Mutating a minibinder against a Spo0A C-terminal domain protein

The starting design is a helical, 68-residue minibinder whose second and third helices lie against a Spo0A C-terminal domain-containing protein from Lachnospiraceae. All structures and binding outcomes here are computed, not measured.

Target: MTLEEVLMEVHYLKSYKGYPCLVSCVKRVVEDETRLCEIRKRVYLPVAEEQGIKLQNLEKNLRTVRDVFQMRGGIKMLEKHLGGKHEFFIYPRELIEALADCITNE

Starting design: QSAYDIVKEKAEKAVSEGKLSDDEIGILVSELIDEQFPKLNFEERMQLNDDLDIIVDEVIEYQKSLYQ

Binder helix 2 meets target Arg40, Leu55, Arg63 and Phe89, while helix 3 reaches target Gln56, Lys60, Arg63 and Asp67. Each round mutates the parent sequence, meaning the best binder so far, and is judged against it.

Round 1. Q: Binder Asp50 grazes target Lys60, while Asp53 salt-bridges it and hydrogen-bonds to target Gln56. How does p.Asp50Asn + p.Asp53Asn affect the bound state? A: It is predicted to be greatly destabilised, with no reliable pose. Removing two negative charges beside a lysine probably costs attraction.

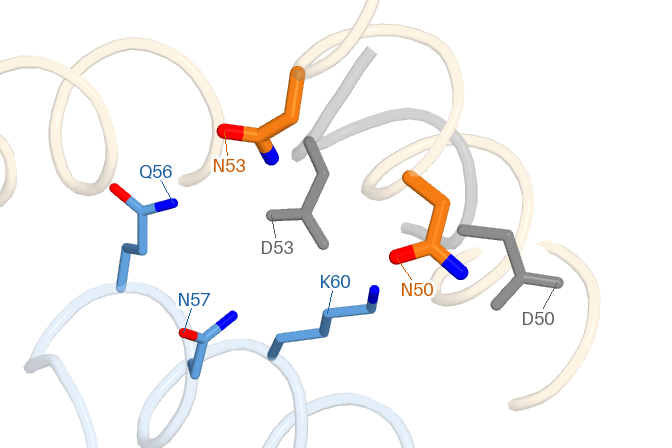
p.Asp50Asn + p.Asp53Asn overlaid on the parent pose near target Gln56, Asn57 and Lys60, with old side chains gray, new ones orange and target residues blue. These views use one predicted model apiece and draw its polar contacts as dashes; the text counts only contacts that most of the models share.

Round 2. Q: Binder Pro38, in helix 2, rests on target Phe89. Is binding impaired by p.Pro38Ala? A: No, it is predicted to improve, and this becomes the parent sequence. Ala38 only brushes target Ile90 and Tyr91, but binder Ile27 gains a backbone hydrogen bond to target Arg40, and Ser30 reaches target Gln56 and Glu59. Binder Phe37 loses target Arg66, and Asn49 loses target Thr64. Removing proline may let the helix settle differently.

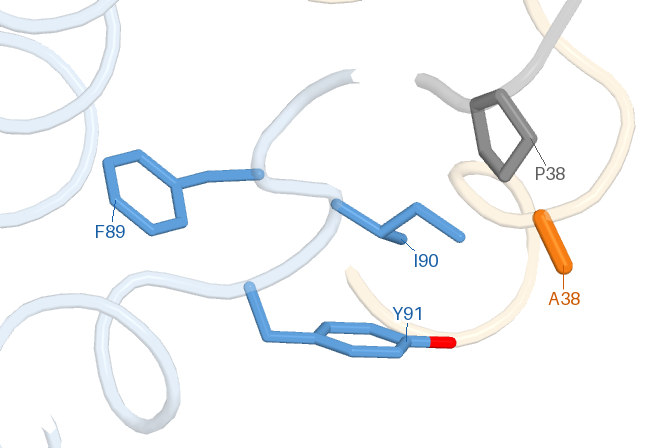
p.Pro38Ala beside target Phe89, Ile90 and Tyr91.

Round 3. Q: Binder Glu31 salt-bridges target Arg40; Asn49 hydrogen-bonds to target Arg63 and the Lys60 backbone. Is p.Glu31Tyr + p.Asn49Gln a help, a hindrance or neither? A: A major hindrance, in the model, leaving placement uncertain. Glutamine may overshoot asparagine's partners, or tyrosine may crowd the arginine.

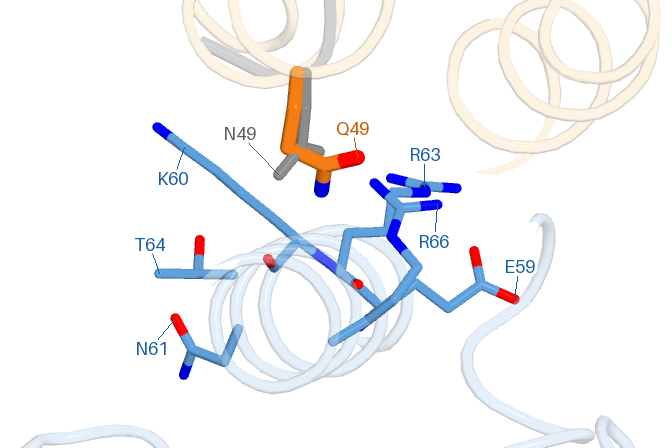
p.Asn49Gln overlaid on the parent pose near target Lys60, Arg63 and Thr64.

Round 4. Q: Binder Met46 lies against target Asp67, and Asn49 bonds to target Lys60 and Arg63. Does p.Met46Lys + p.Asn49Asp strengthen, weaken or preserve binding? A: Weakens it sharply, by this estimate, and no dependable pose emerges. The charges look complementary, but aspartate cannot donate a hydrogen bond as asparagine can, which may matter more.

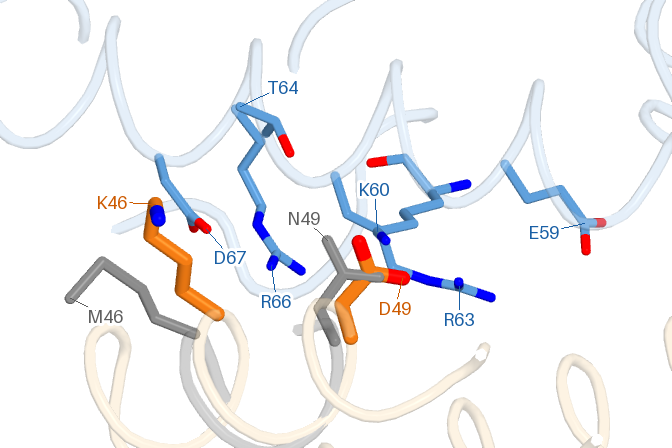
p.Met46Lys + p.Asn49Asp overlaid on the parent pose near target Lys60, Arg63 and Asp67.

Round 5. Q: Binder Ile27 touches target Leu55 and Arg40; Ser30 hydrogen-bonds to target Glu59 and Arg63. If I introduce p.Ile27Arg + p.Ser30Asn, does binding go down? A: Yes, predicted binding plunges, without a trustworthy pose. Arginine may be repelled by target Arg40, and asparagine may be too large for serine's place.

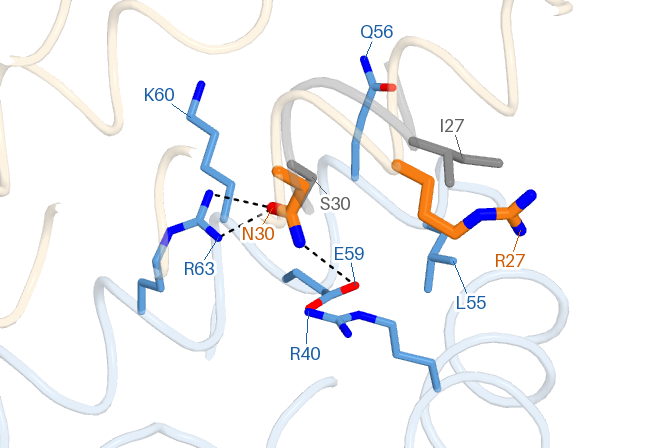
p.Ile27Arg + p.Ser30Asn near target Arg40, Leu55, Glu59 and Arg63.

Round 6. Q: Binder Glu31 pairs with target Arg40, and Phe42 lies on target Asp67, Gln70 and Met71. What does p.Glu31Gln + p.Phe42Gln do to the bound state? A: It is stabilised in the model, and both mutations enter the parent sequence. Gln31 hydrogen-bonds to target Arg40, and Gln42 to target Gln70. An amide may suit that largely polar patch better than a ring, though neither mutation is tested alone.

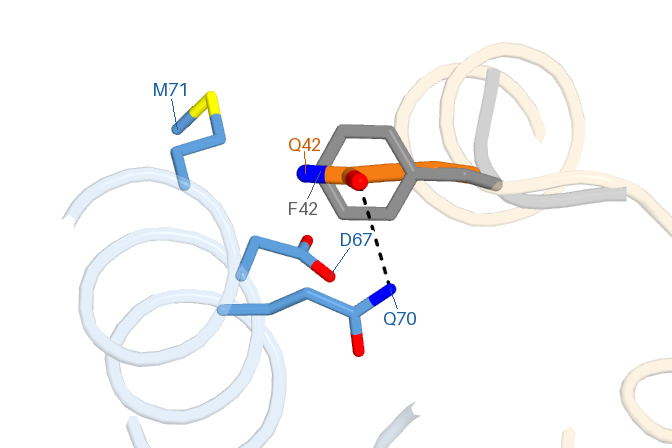
p.Phe42Gln beside target Asp67, Gln70 and Met71.

Round 7. Q: Binder Ile33 skims target Arg63, while Asp34 salt-bridges it and sits near the like-charged target Glu59. Is binding impaired by p.Ile33Val + p.Asp34Pro? A: Yes, severely, the prediction says, with no settled pose. Proline removes the charge and probably distorts helix 2.

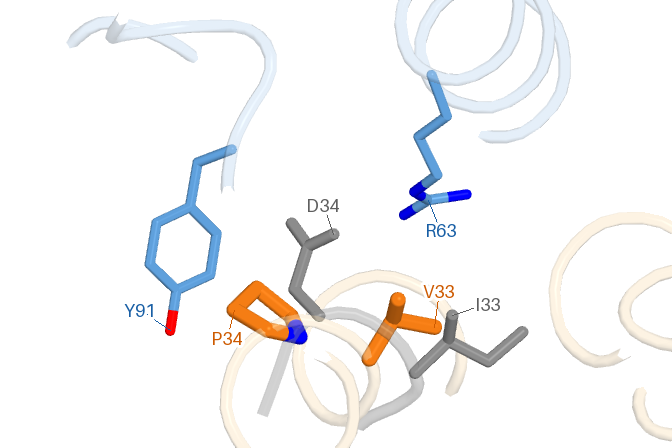
p.Ile33Val + p.Asp34Pro overlaid on the parent pose near target Arg63 and Tyr91.

Round 8. Q: Binder Asp23 and Asp53 form salt bridges with target Lys54 and Lys60, respectively. What is your verdict on p.Asp23Asn + p.Asp53Glu? A: A large predicted hindrance; the binder cannot be placed reliably. One acid is neutralised and the other lengthened, so both lysine pairings may suffer.

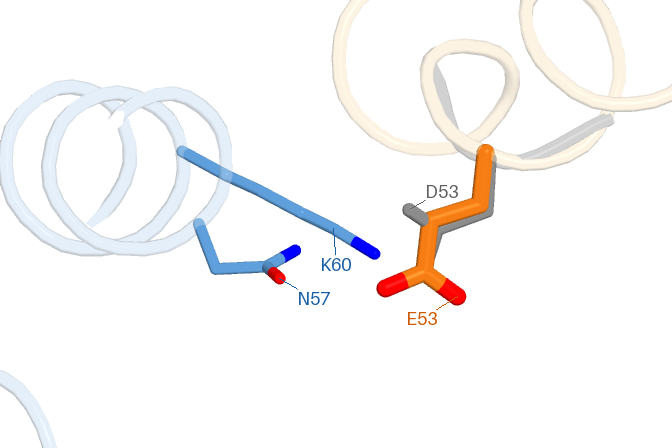
p.Asp53Glu overlaid on the parent pose near target Asn57 and Lys60.

Round 9. Q: Binder Arg45 now sits near the like-charged target Arg66, and Asn49 bonds to target Lys60 and Arg63. What is your best estimate for p.Arg45Phe + p.Asn49Leu? A: Much weaker predicted binding, and an unresolved pose. Leucine's side chain cannot hydrogen-bond, which could outweigh any relief from repulsion.

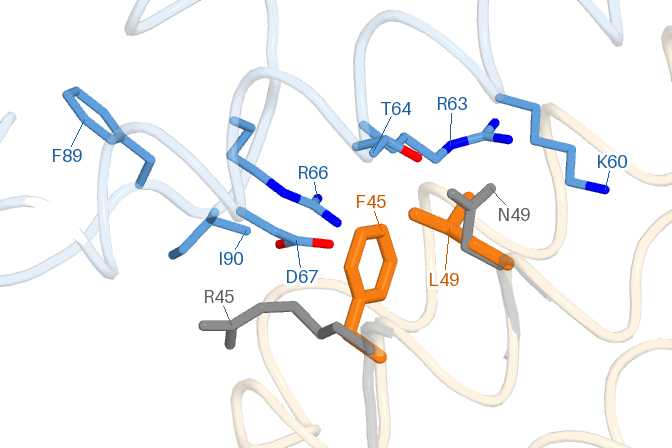
p.Arg45Phe + p.Asn49Leu overlaid on the parent pose near target Lys60, Arg63, Arg66 and Phe89.

Round 10. Q: Binder Arg45 neighbours target Arg66, and Leu52 nestles against target Gln56 and Lys60. If I introduce p.Arg45Asn + p.Leu52Phe, does binding go down? A: Yes, it is expected to drop steeply, and no convincing pose remains. The ring may not fit leucine's space, though losing arginine could also contribute.

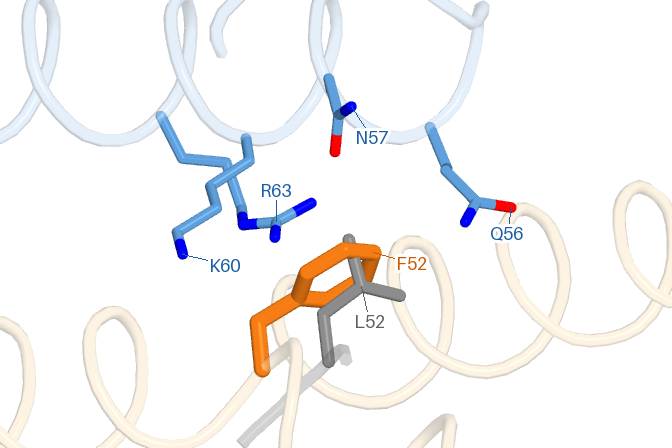
p.Leu52Phe beside target Gln56, Lys60 and Arg63.

Round 11. Q: Binder Asp23 pairs with target Lys54, and Ala38 lightly meets target Ile90 and Tyr91. How would you characterise the bound state after p.Asp23Ser + p.Ala38Met? A: Heavily destabilised in the model, with its geometry in doubt. Serine cannot form the salt bridge, and methionine may crowd the target loop.

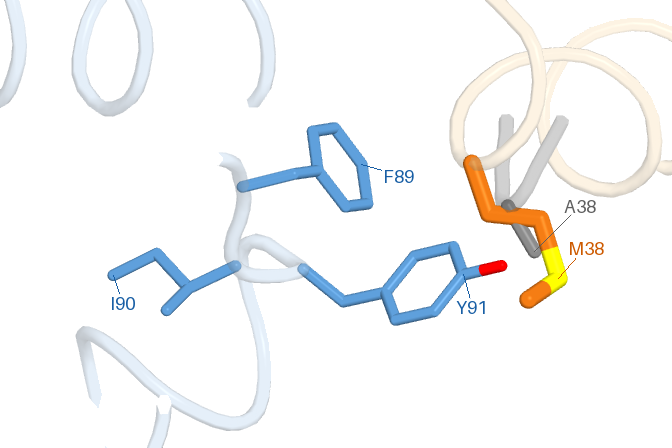
p.Ala38Met beside target Phe89, Ile90 and Tyr91.

Round 12. Q: Binder Asp22 has no consistent partner; Asp34 salt-bridges target Arg63 close to target Glu59. Is binding impaired by p.Asp22Glu + p.Asp34Glu? A: No, the model shows it enhanced, and both mutations join the parent sequence. Glu34 keeps the bridge, escapes Glu59 and rests on target Tyr91. Glu22 still lacks a steady contact, so the longer reach at 34 is a plausible but unisolated cause.

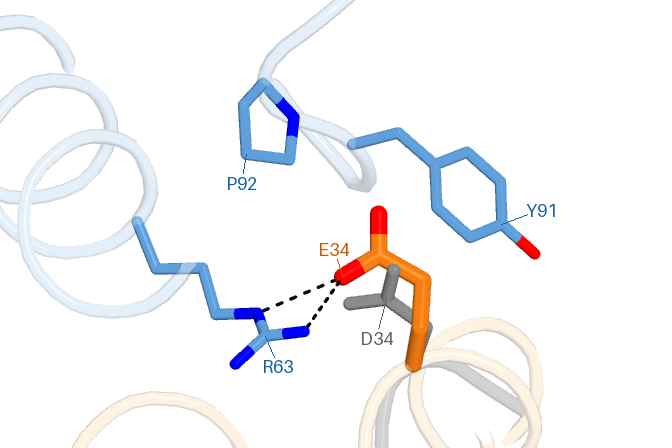
p.Asp34Glu beside target Arg63, Tyr91 and Pro92.

Round 13. Q: Binder Ser30 touches target Gln56 and hydrogen-bonds to target Glu59 and Arg63. Does p.Ser30Asn alone help, hinder or do neither? A: It hinders greatly, by prediction. Asn30 still bonds to both, but the backbone bond to Arg63 goes. Binder Ile27 and Gln31 lose their hold on target Arg40, and Ile27 leaves target Leu55. Binder Glu34 gains a bridge to Arg40 but nears Glu59 again, and Asp53 bonds to target Asn57. The extra bulk seems to shift helix 2, which may also explain round 5.

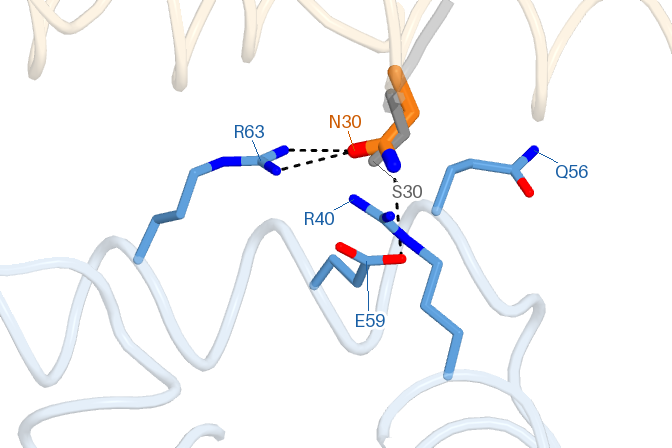
p.Ser30Asn among target Arg40, Gln56, Glu59 and Arg63.

Round 14. Q: Binder Ile27 contacts target Leu55 and Arg40, and Ile33 grazes target Arg63. Does p.Ile27Val + p.Ile33Val strengthen, weaken or preserve binding? A: Weakens it, by this estimate. The contacts persist and so offer no explanation; valine's smaller surface or poorer helix propensity might be responsible.

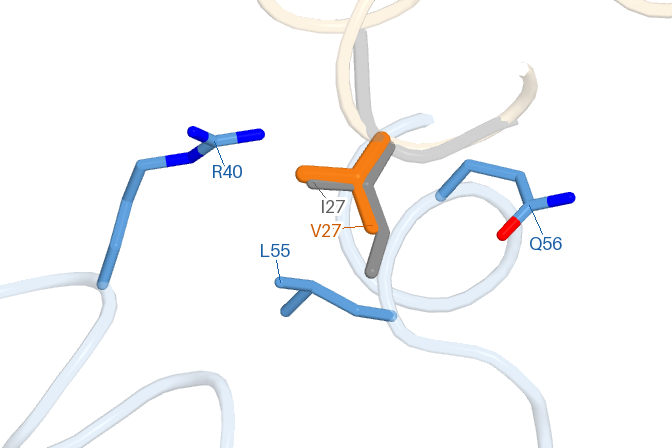
p.Ile27Val beside target Arg40, Leu55 and Gln56.

Round 15. Q: Binder Phe37 now lies against target Arg63, Arg66 and Tyr91. If I introduce p.Phe37His, does binding go down? A: Yes, computed binding falls a long way. His37 keeps Arg63, hydrogen-bonds to Arg66 and trades Tyr91 for target Phe89. Binder Asn49 regains target Thr64, while Gln42 stops packing against target Gln70. The new hydrogen bonds apparently cannot replace a larger, nonpolar ring against the arginines.

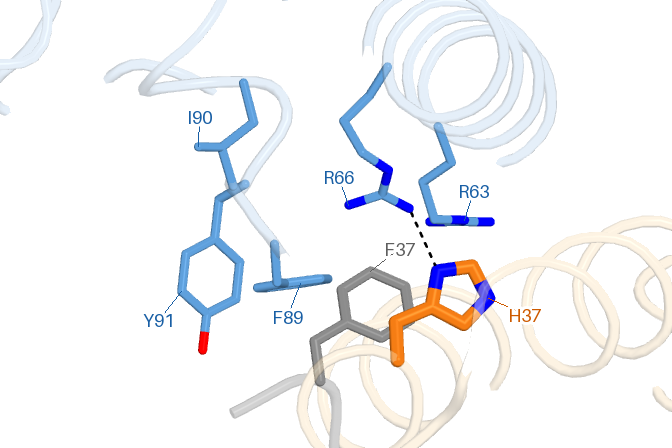
p.Phe37His among target Arg63, Arg66, Phe89 and Tyr91.

Round 16. Q: Binder Arg45 is near target Arg66, and Asp50 just reaches target Lys60. What is the impact of p.Arg45Leu + p.Asp50Glu on the bound state? A: Strong predicted destabilisation, with no clear pose. The old contacts do not explain this, though every variant lacking Arg45 fares badly, always alongside another mutation.

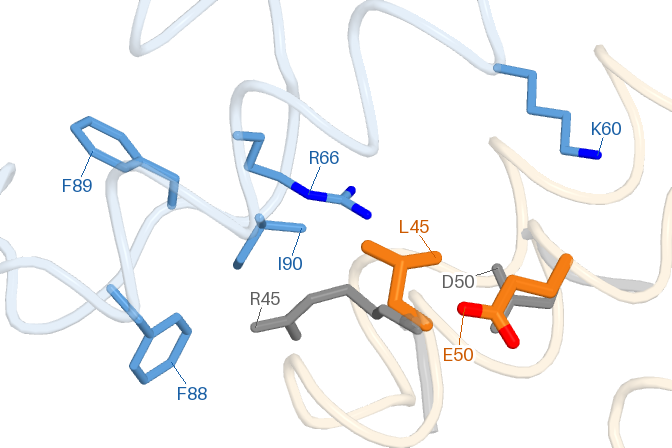
p.Arg45Leu + p.Asp50Glu overlaid on the parent pose near target Lys60, Arg66 and Phe89.

Round 17. Q: Binder Glu34 engages target Arg63 and Tyr91, and Gln42 leans on target Gln70. Is binding impaired by p.Glu34Phe + p.Gln42Asn? A: Yes, drastically in the model, which finds no firm pose. Phenylalanine forfeits the salt bridge, and the shorter amide may miss Gln70.

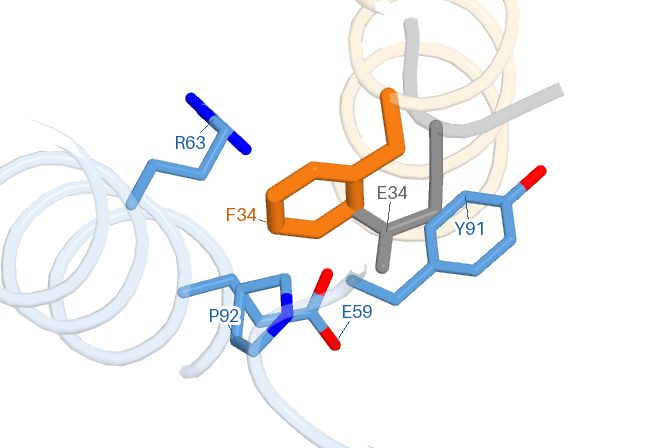
p.Glu34Phe near target Glu59, Arg63 and Tyr91.

The best design comes from round 12 and carries p.Asp22Glu + p.Glu31Gln + p.Asp34Glu + p.Pro38Ala + p.Phe42Gln. It is predicted to bind far better than the start, with a confidently modelled interface.

Final design: QSAYDIVKEKAEKAVSEGKLSEDEIGILVSQLIEEQFAKLNQEERMQLNDDLDIIVDEVIEYQKSLYQ

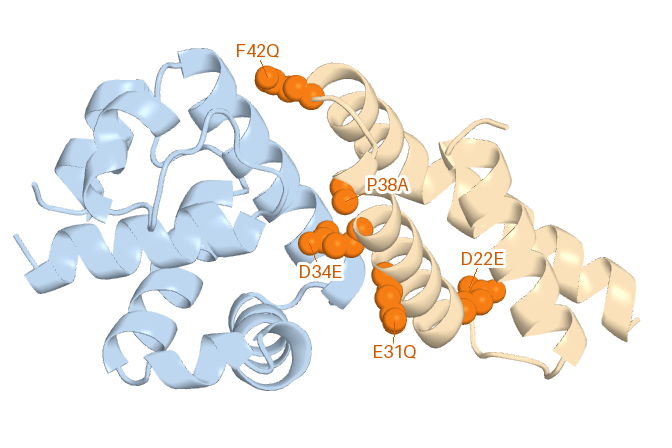
The final complex, target pale blue and binder pale orange, with side chains that differ from the start as orange spheres.

The predictions favor a binder that surrounds target Arg63 with a small hydroxyl at position 30, glutamate at 34, phenylalanine at 37 and asparagine at 49. Single mutations support Ser30 and Phe37, and alanine over proline at 38; the other preferences rest on paired changes.

Around this centre, the models favor aspartates at binder positions 23 and 53 for target Lys54 and Lys60, isoleucine at 27 for target Leu55, and leucine at 52 for target Gln56. Glutamines at 31 and 42 suit target Arg40 and Gln70. The predictions argue against extra bulk at 30, histidine at 37, proline in helix 2, neutralising the interface acids at 23, 34 and 53, and replacing Asn49 or Arg45.